The target was a RepL domain-containing plasmid replication protein from Pachyviridae, or possibly one domain of it: MDGRKLLAEIDAYASKCWRRINTHYGYFTYSFSSYRHKVMIDDLKMKELINDCEEGKISYQDIVFFIKIVTMLKFSREFHEAAVVRITKEDMKGFCNNNSYKSSKEKLIEYKLLIPTISRNHFIINPRYINKFYKTKVDMSPEDFKEYKEKRLNKE

The starting design was a 94-residue minibinder: QYSSPEDYAELAERFLRDFRQYLADNGVSEEDFLSMPQSEAEDFIDAFYEANGFTEDDLEFAWDYAYQSGAFAENEFVTNDKEFISKLLIQDNQ

This is the structural model for those sequences.
Amino acid sequence: MDGRKLLAEIDAYASKCWRRINTHYGYFTYSFSSYRHKVMIDDLKMKELINDCEEGKISYQDIVFFIKIVTMLKFSREFHEAAVVRITKEDMKGFCNNNSYKSSKEKLIEYKLLIPTISRNHFIINPRYINKFYKTKVDMSPEDFKEYKEKRLNKE
Amino acid sequence: QYSSPEDYAELAERFLRDFRQYLADNGVSEEDFLSMPQSEAEDFIDAFYEANGFTEDDLEFAWDYAYQSGAFAENEFVTNDKEFISKLLIQDNQ
Repeated sequence: MDGRKLLAEIDAYASKCWRRINTHYGYFTYSFSSYRHKVMIDDLKMKELINDCEEGKISYQDIVFFIKIVTMLKFSREFHEAAVVRITKEDMKGFCNNNSYKSSKEKLIEYKLLIPTISRNHFIINPRYINKFYKTKVDMSPEDFKEYKEKRLNKE
Repeated sequence: QYSSPEDYAELAERFLRDFRQYLADNGVSEEDFLSMPQSEAEDFIDAFYEANGFTEDDLEFAWDYAYQSGAFAENEFVTNDKEFISKLLIQDNQ
């Protein structure tokens, strides 16, 4: 079984587990179609970031700039895809001036919220803070993961 | 926007030549530029881009060429335009 196909099955299962016919106190269901525009937030890392902001180490503007960049994500159903975004000065026109654009981008790289690539305009959003919809990771090759899952499914 | 037959290798080579001319036109030595504070250098570079009509796509191609030509190592991730131009100048002067 292709590792991406197996992960898509896990994603579909997670979607079913989040849907409820009835809502009682404390949680909601989402349709499967809304996954394309969702991210998962690591609450501990985001708390650290907010604490740093309260201590003046990173600005409120820099955090808002980061959120704006997150809204630029393109999504797929593959959870192994890095959250890659293309960021240009033109894309941020009207949101911030040129000086704020440069200073906020440099701050986000310094804090490792954005991870540079060999492309001038393409960055990876650090998966330790914000991930595409599905958080489950497998630290093995696609072939090893396929073998592992097959062994588990066959025994059960 | 570039014409479709334009050679991107020629664009990347001209980029550095045009930047050196811009330094000369503004009375700034390469040493002065290399020691310039980051925010000042970035503003200087933006003025250069505007004066020469470089678009974000052009700059993306220039960076791609720097890696393809071997000017930068694959594990060397420049993060800003001053760093990019500084490394090109230093390498070319060797």

The site centred on target residues P116 to H122, mostly loop, where hydrophobic I118 lay near basic R120. The binder's fourth helix and the following loop covered this stretch, while its acidic side chains paired with target R86, K102 and R120. All structures and binding effects described here were computed, not measured. Each mutant was built from, and compared with, the best design so far, termed the incumbent.

Together, E56P and W63Q rendered the binder less sticky toward the target in the prediction. Both positions lay in the fourth helix, where E56 had formed a salt bridge with target R120 and W63 had rested against the same arginine. The mutant could not be placed reliably. Lost charge, lost aromatic surface and proline's backbone restriction were all plausible causes.

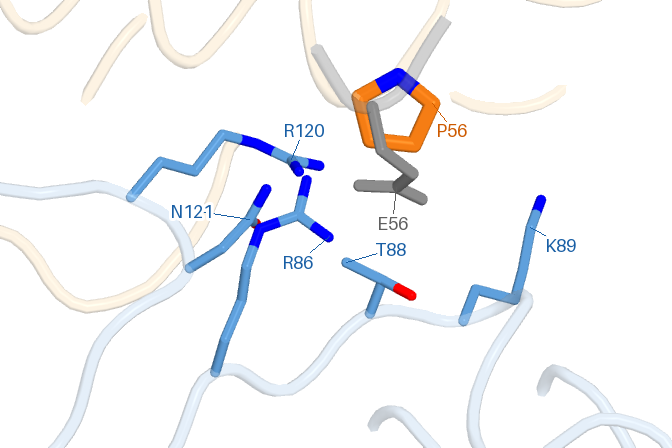
E56P overlaid on the earlier pose near target T88, R120 and N121, with the old side chain gray, the new one orange and target residues blue. Only one of the repeated predictions is pictured each time, with dashes for its possible hydrogen bonds; the text follows the consensus of the predictions, so the two can differ.

Given L59D and W63Y, binding was expected to diminish. Binder L59 and W63, a helical turn apart, had both leaned on target R120. No dependable pose emerged, but aspartate and the smaller tyrosine ring may have covered the arginine less well, despite the added complementary charge.

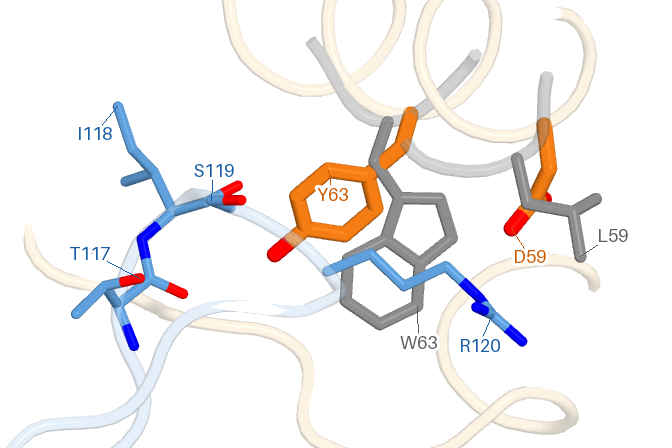
W63Y and L59D overlaid on the earlier pose, beside target T117 to R120.

Once Y67E was made, the predicted interaction was undermined. The tyrosine, further along the fourth helix, had lain against target I118. Although the mutant's placement was uncertain, a carboxylate was presumably a poor substitute for a ring beside this hydrophobic side chain.

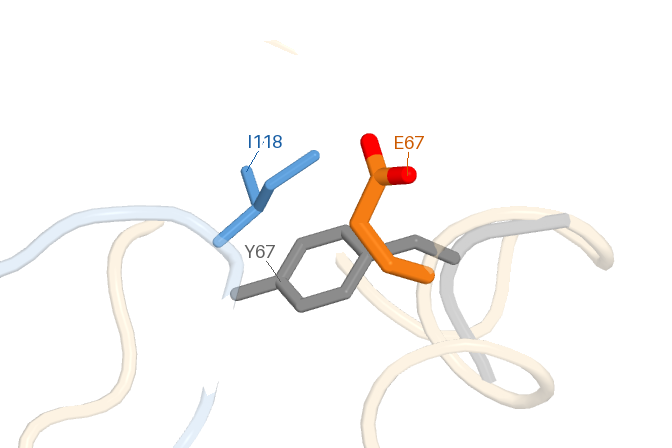
Y67E overlaid on the earlier pose, beside target I118.

With L59Q and T79N introduced, binding was predicted to weaken. Binder L59 had contacted target R120, and T79, in the binder's loop, had met target I109 and P116. Both swaps reduced nonpolar surface, a possible explanation, but there was no reliable pose and neither was tested alone.

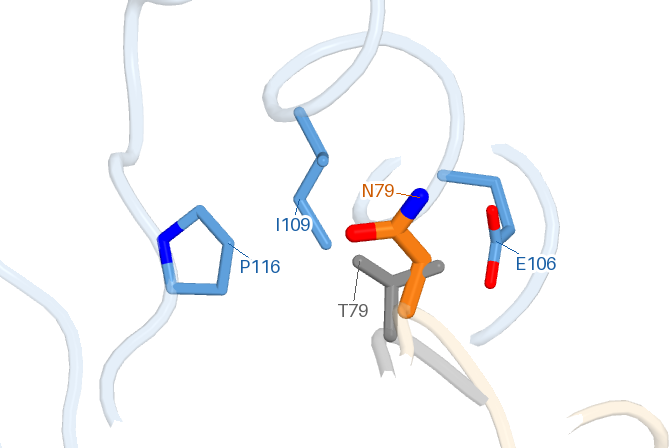
T79N overlaid on the earlier pose, near target E106, I109 and P116.

The loop swaps E74I and V78P made the modelled binder stickier, and this mutant became the incumbent. Binder E74 had only grazed target I118, and neither V78 nor the new residues held a steady contact. Elsewhere, binder E56 gained a hydrogen bond to the backbone of target K89, while the third helix lost contacts with target N98 and K102. The contacts did not clearly explain the gain, though proline may have stiffened the loop.

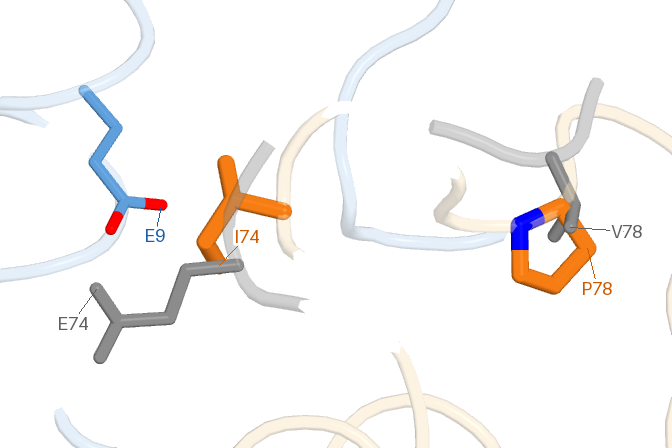
E74I and V78P with target E9, the old binder overlaid on the new pose.

Given Q1G and E60D, the expectation was of greatly diminished binding. Binder Q1 had made no lasting contact, whereas E60, in the fourth helix, had paired with target R86 and hydrogen-bonded to N121. The mutant had no trustworthy pose. The shorter acid may have fallen short of its partners in this arrangement, although an effect of Q1G could not be excluded.

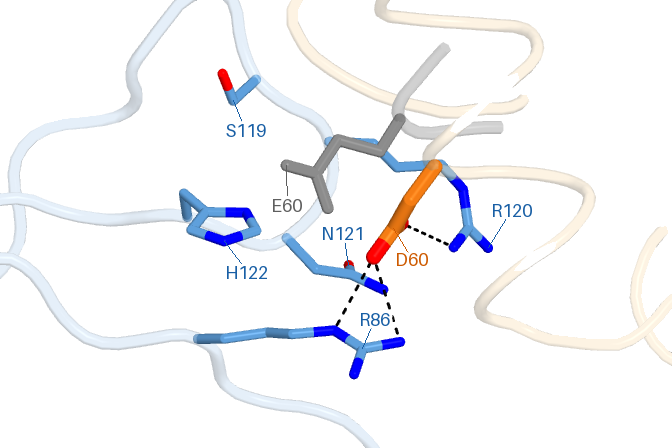
E60D with target R86 and S119 to H122.

Once E56D, E60D and D64Y were made, the computed interaction was strengthened, and all three were carried forward. The pose shifted. Binder D64 had touched target M1, but Y64 lay against L6, E9 and I118 and formed a backbone-to-backbone hydrogen bond with I118. Binder D56 kept the salt bridge to target R120, while D60 paired with R86 and hydrogen-bonded to S119 and N121. E60D had thus appeared in both a loss and a gain, suggesting that its effect depended on the neighbouring swaps and the pose.

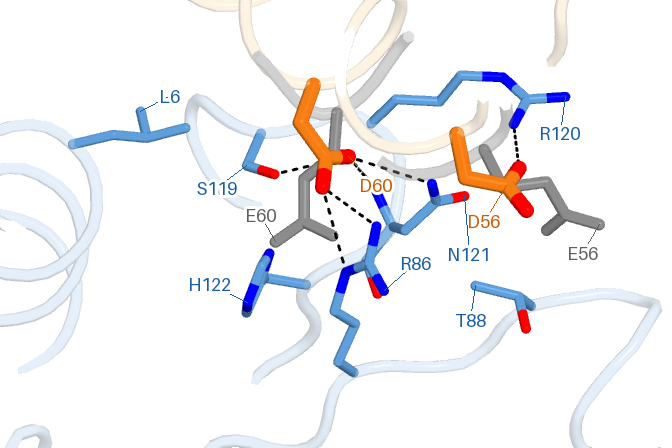
E60D and E56D near target R86, T88, R120 and N121, the old binder overlaid on the new pose.

When T79R was introduced, predicted binding stayed about the same, and the incumbent was retained. Arginine contacted target I109 as threonine had, and its charge found no partner. This loop position apparently had room for a longer side chain but gained nothing from this one.

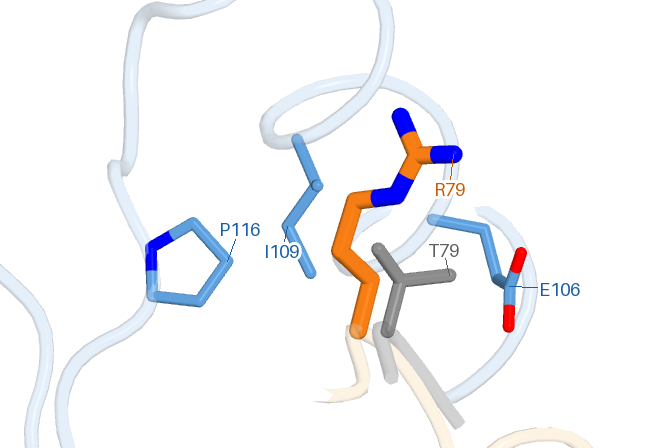
T79R near target E106, I109 and P116.

Y64H left the binder far less sticky in the prediction. Histidine touched target M1 and L6 but lost the tyrosine's contacts with E9 and I118, including the backbone hydrogen bond. This single swap isolated the importance of binder Y64, whose larger ring probably held the helix where the two backbones could meet.

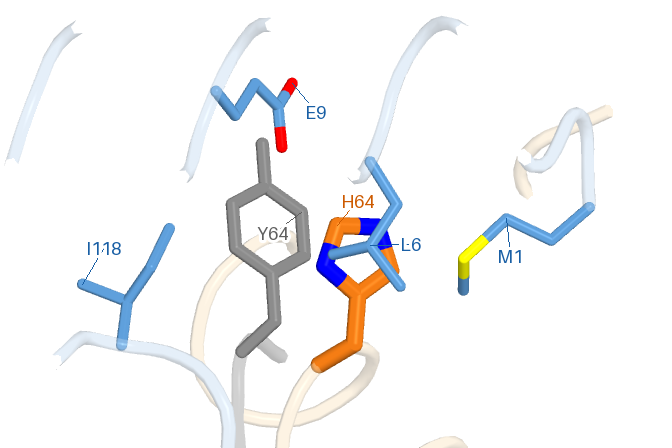
Y64H among target M1, L6, E9 and I118.

Given D56E and D81E, much poorer binding was expected. Both lengthened acids, in the fourth and fifth helices, kept their salt bridges to target R120. Binder D60, however, lost its salt bridge to target R86 and its hydrogen bonds to N121, while gaining one to the R120 backbone. The extra length may have displaced this neighbouring network, though neither swap could be singled out.

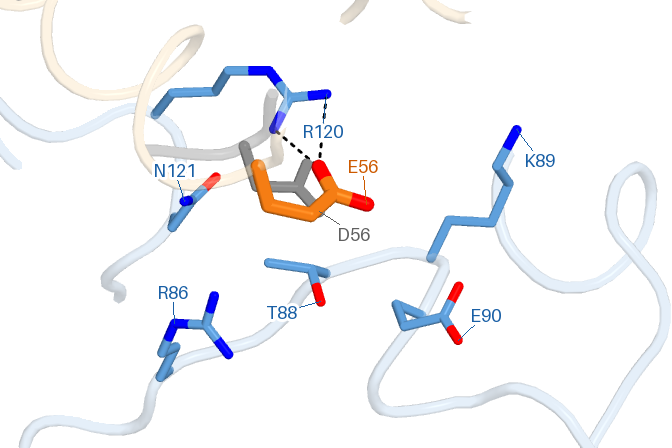
D56E near target R86, T88, R120 and N121.

Once D56K was made, the modelled interaction was severely undermined. The aspartate had paired with target R120 and rested on T88, and no reliable pose was found for the lysine mutant. Repulsion from the target's nearby arginines was the likeliest cause.

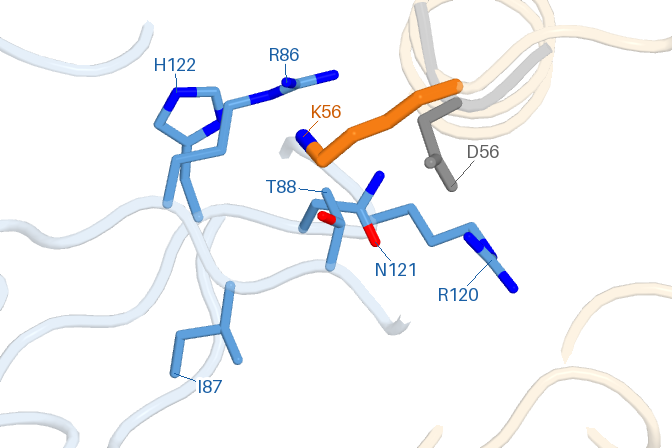
D56K overlaid on the earlier pose, near target R86, T88, R120 and N121.

With F77P introduced, binding was predicted to improve, giving a new incumbent. By this stage binder F77 only brushed target Y13, whereas proline settled against P116 and T117. Binder F72 also reached target I118, and Y64 gained a hydrogen bond to target E9, although binder N80 lost its bond to target E106. The compact, rigid residue seemingly let the two loops fit more closely.

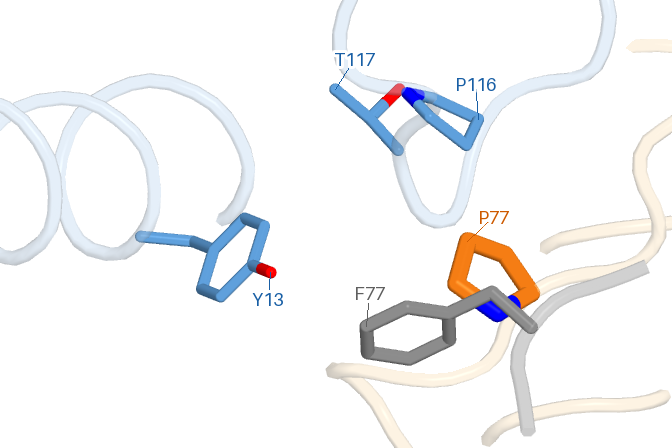
F77P with target Y13, P116 and T117.

In combination, D43F, D57E and Y67F rendered the modelled binder far less sticky. In the third helix, F43 touched target N99 and K102 but gave up the salt bridge to K102, which binder E42 took over. Binder E57 lost hold of target R86, as did D60. F67 still met target I118, but binder Y64 lost its backbone bond there. Releasing R86 plausibly contributed, although the swaps were not separated.

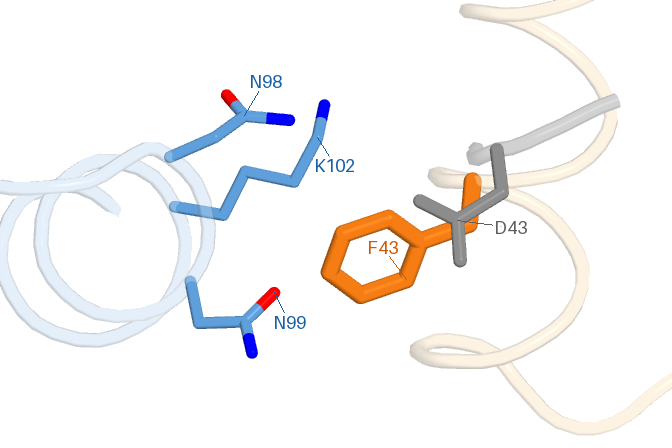
D43F beside target N98, N99 and K102.

Given D57Q and Y67E, binding was expected to fall sharply. Neutral Q57 kept only a glancing contact with target R86 in place of a salt bridge. E67 still touched target I118, but binder F72 no longer did. The result was consistent with the earlier cost of Y67E alone, perhaps compounded by the lost charge pair.

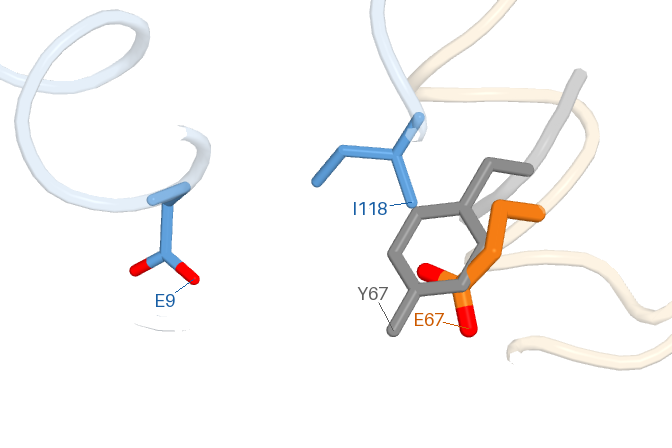
Y67E near target E9 and I118.

When Y8F and L59F were introduced, predicted binding weakened greatly. In the first helix, F8 lost the tyrosine's contact with target M1. F59 remained against target R120, but adjacent binder D60 lost its side-chain hydrogen bond to target S119 and part of its hold on N121. The bulkier ring may have nudged D60 aside, though Y8F could also have contributed.

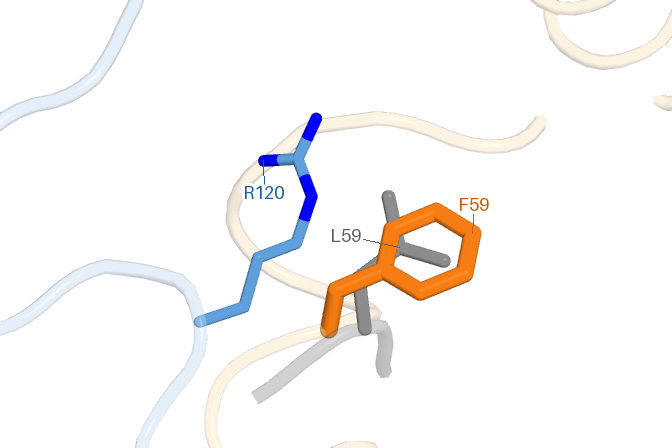
L59F beside target R120.

The best design overall carried E56D, E60D, D64Y, E74I, F77P and V78P, and was predicted to bind far better than the start, with a confidently modelled interface: QYSSPEDYAELAERFLRDFRQYLADNGVSEEDFLSMPQSEAEDFIDAFYEANGFTDDDLDFAWYYAYQSGAFAINEPPTNDKEFISKLLIQDNQ

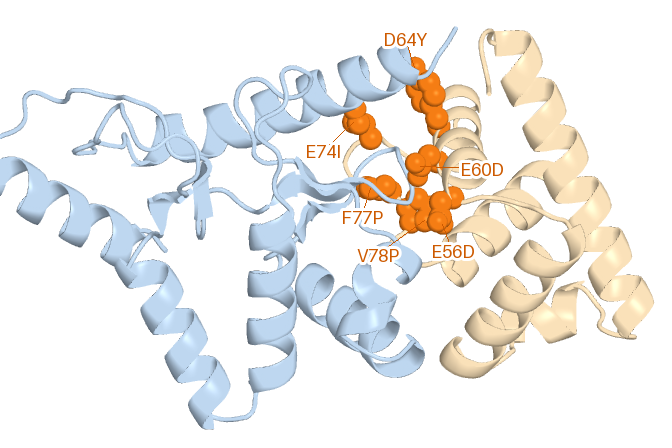
The final complex, with the target pale blue, the binder pale orange and side chains differing from the start as orange spheres.

Overall, the predictions favoured an acidic binder face against the target's basic residues: aspartates at 56 and 81 for target R120, at 57 and 60 for R86, and at 43 and 46 for K102, with binder D60 also hydrogen-bonding to target S119 and N121. Beside these charges, they favoured binder L59 and W63 along target R120, tyrosine at 64 spanning target L6, E9 and I118, and further hydrophobic cover for I118 from binder Y67, F72 and I74. Proline at 77 suited target P116 and T117, while position 79 accepted threonine or arginine. The predictions disfavoured lysine at 56, histidine at 64 and glutamate at 67. On the weaker evidence of combined swaps, they also argued against lengthening or neutralising the interface aspartates and against replacing binder L59 or W63.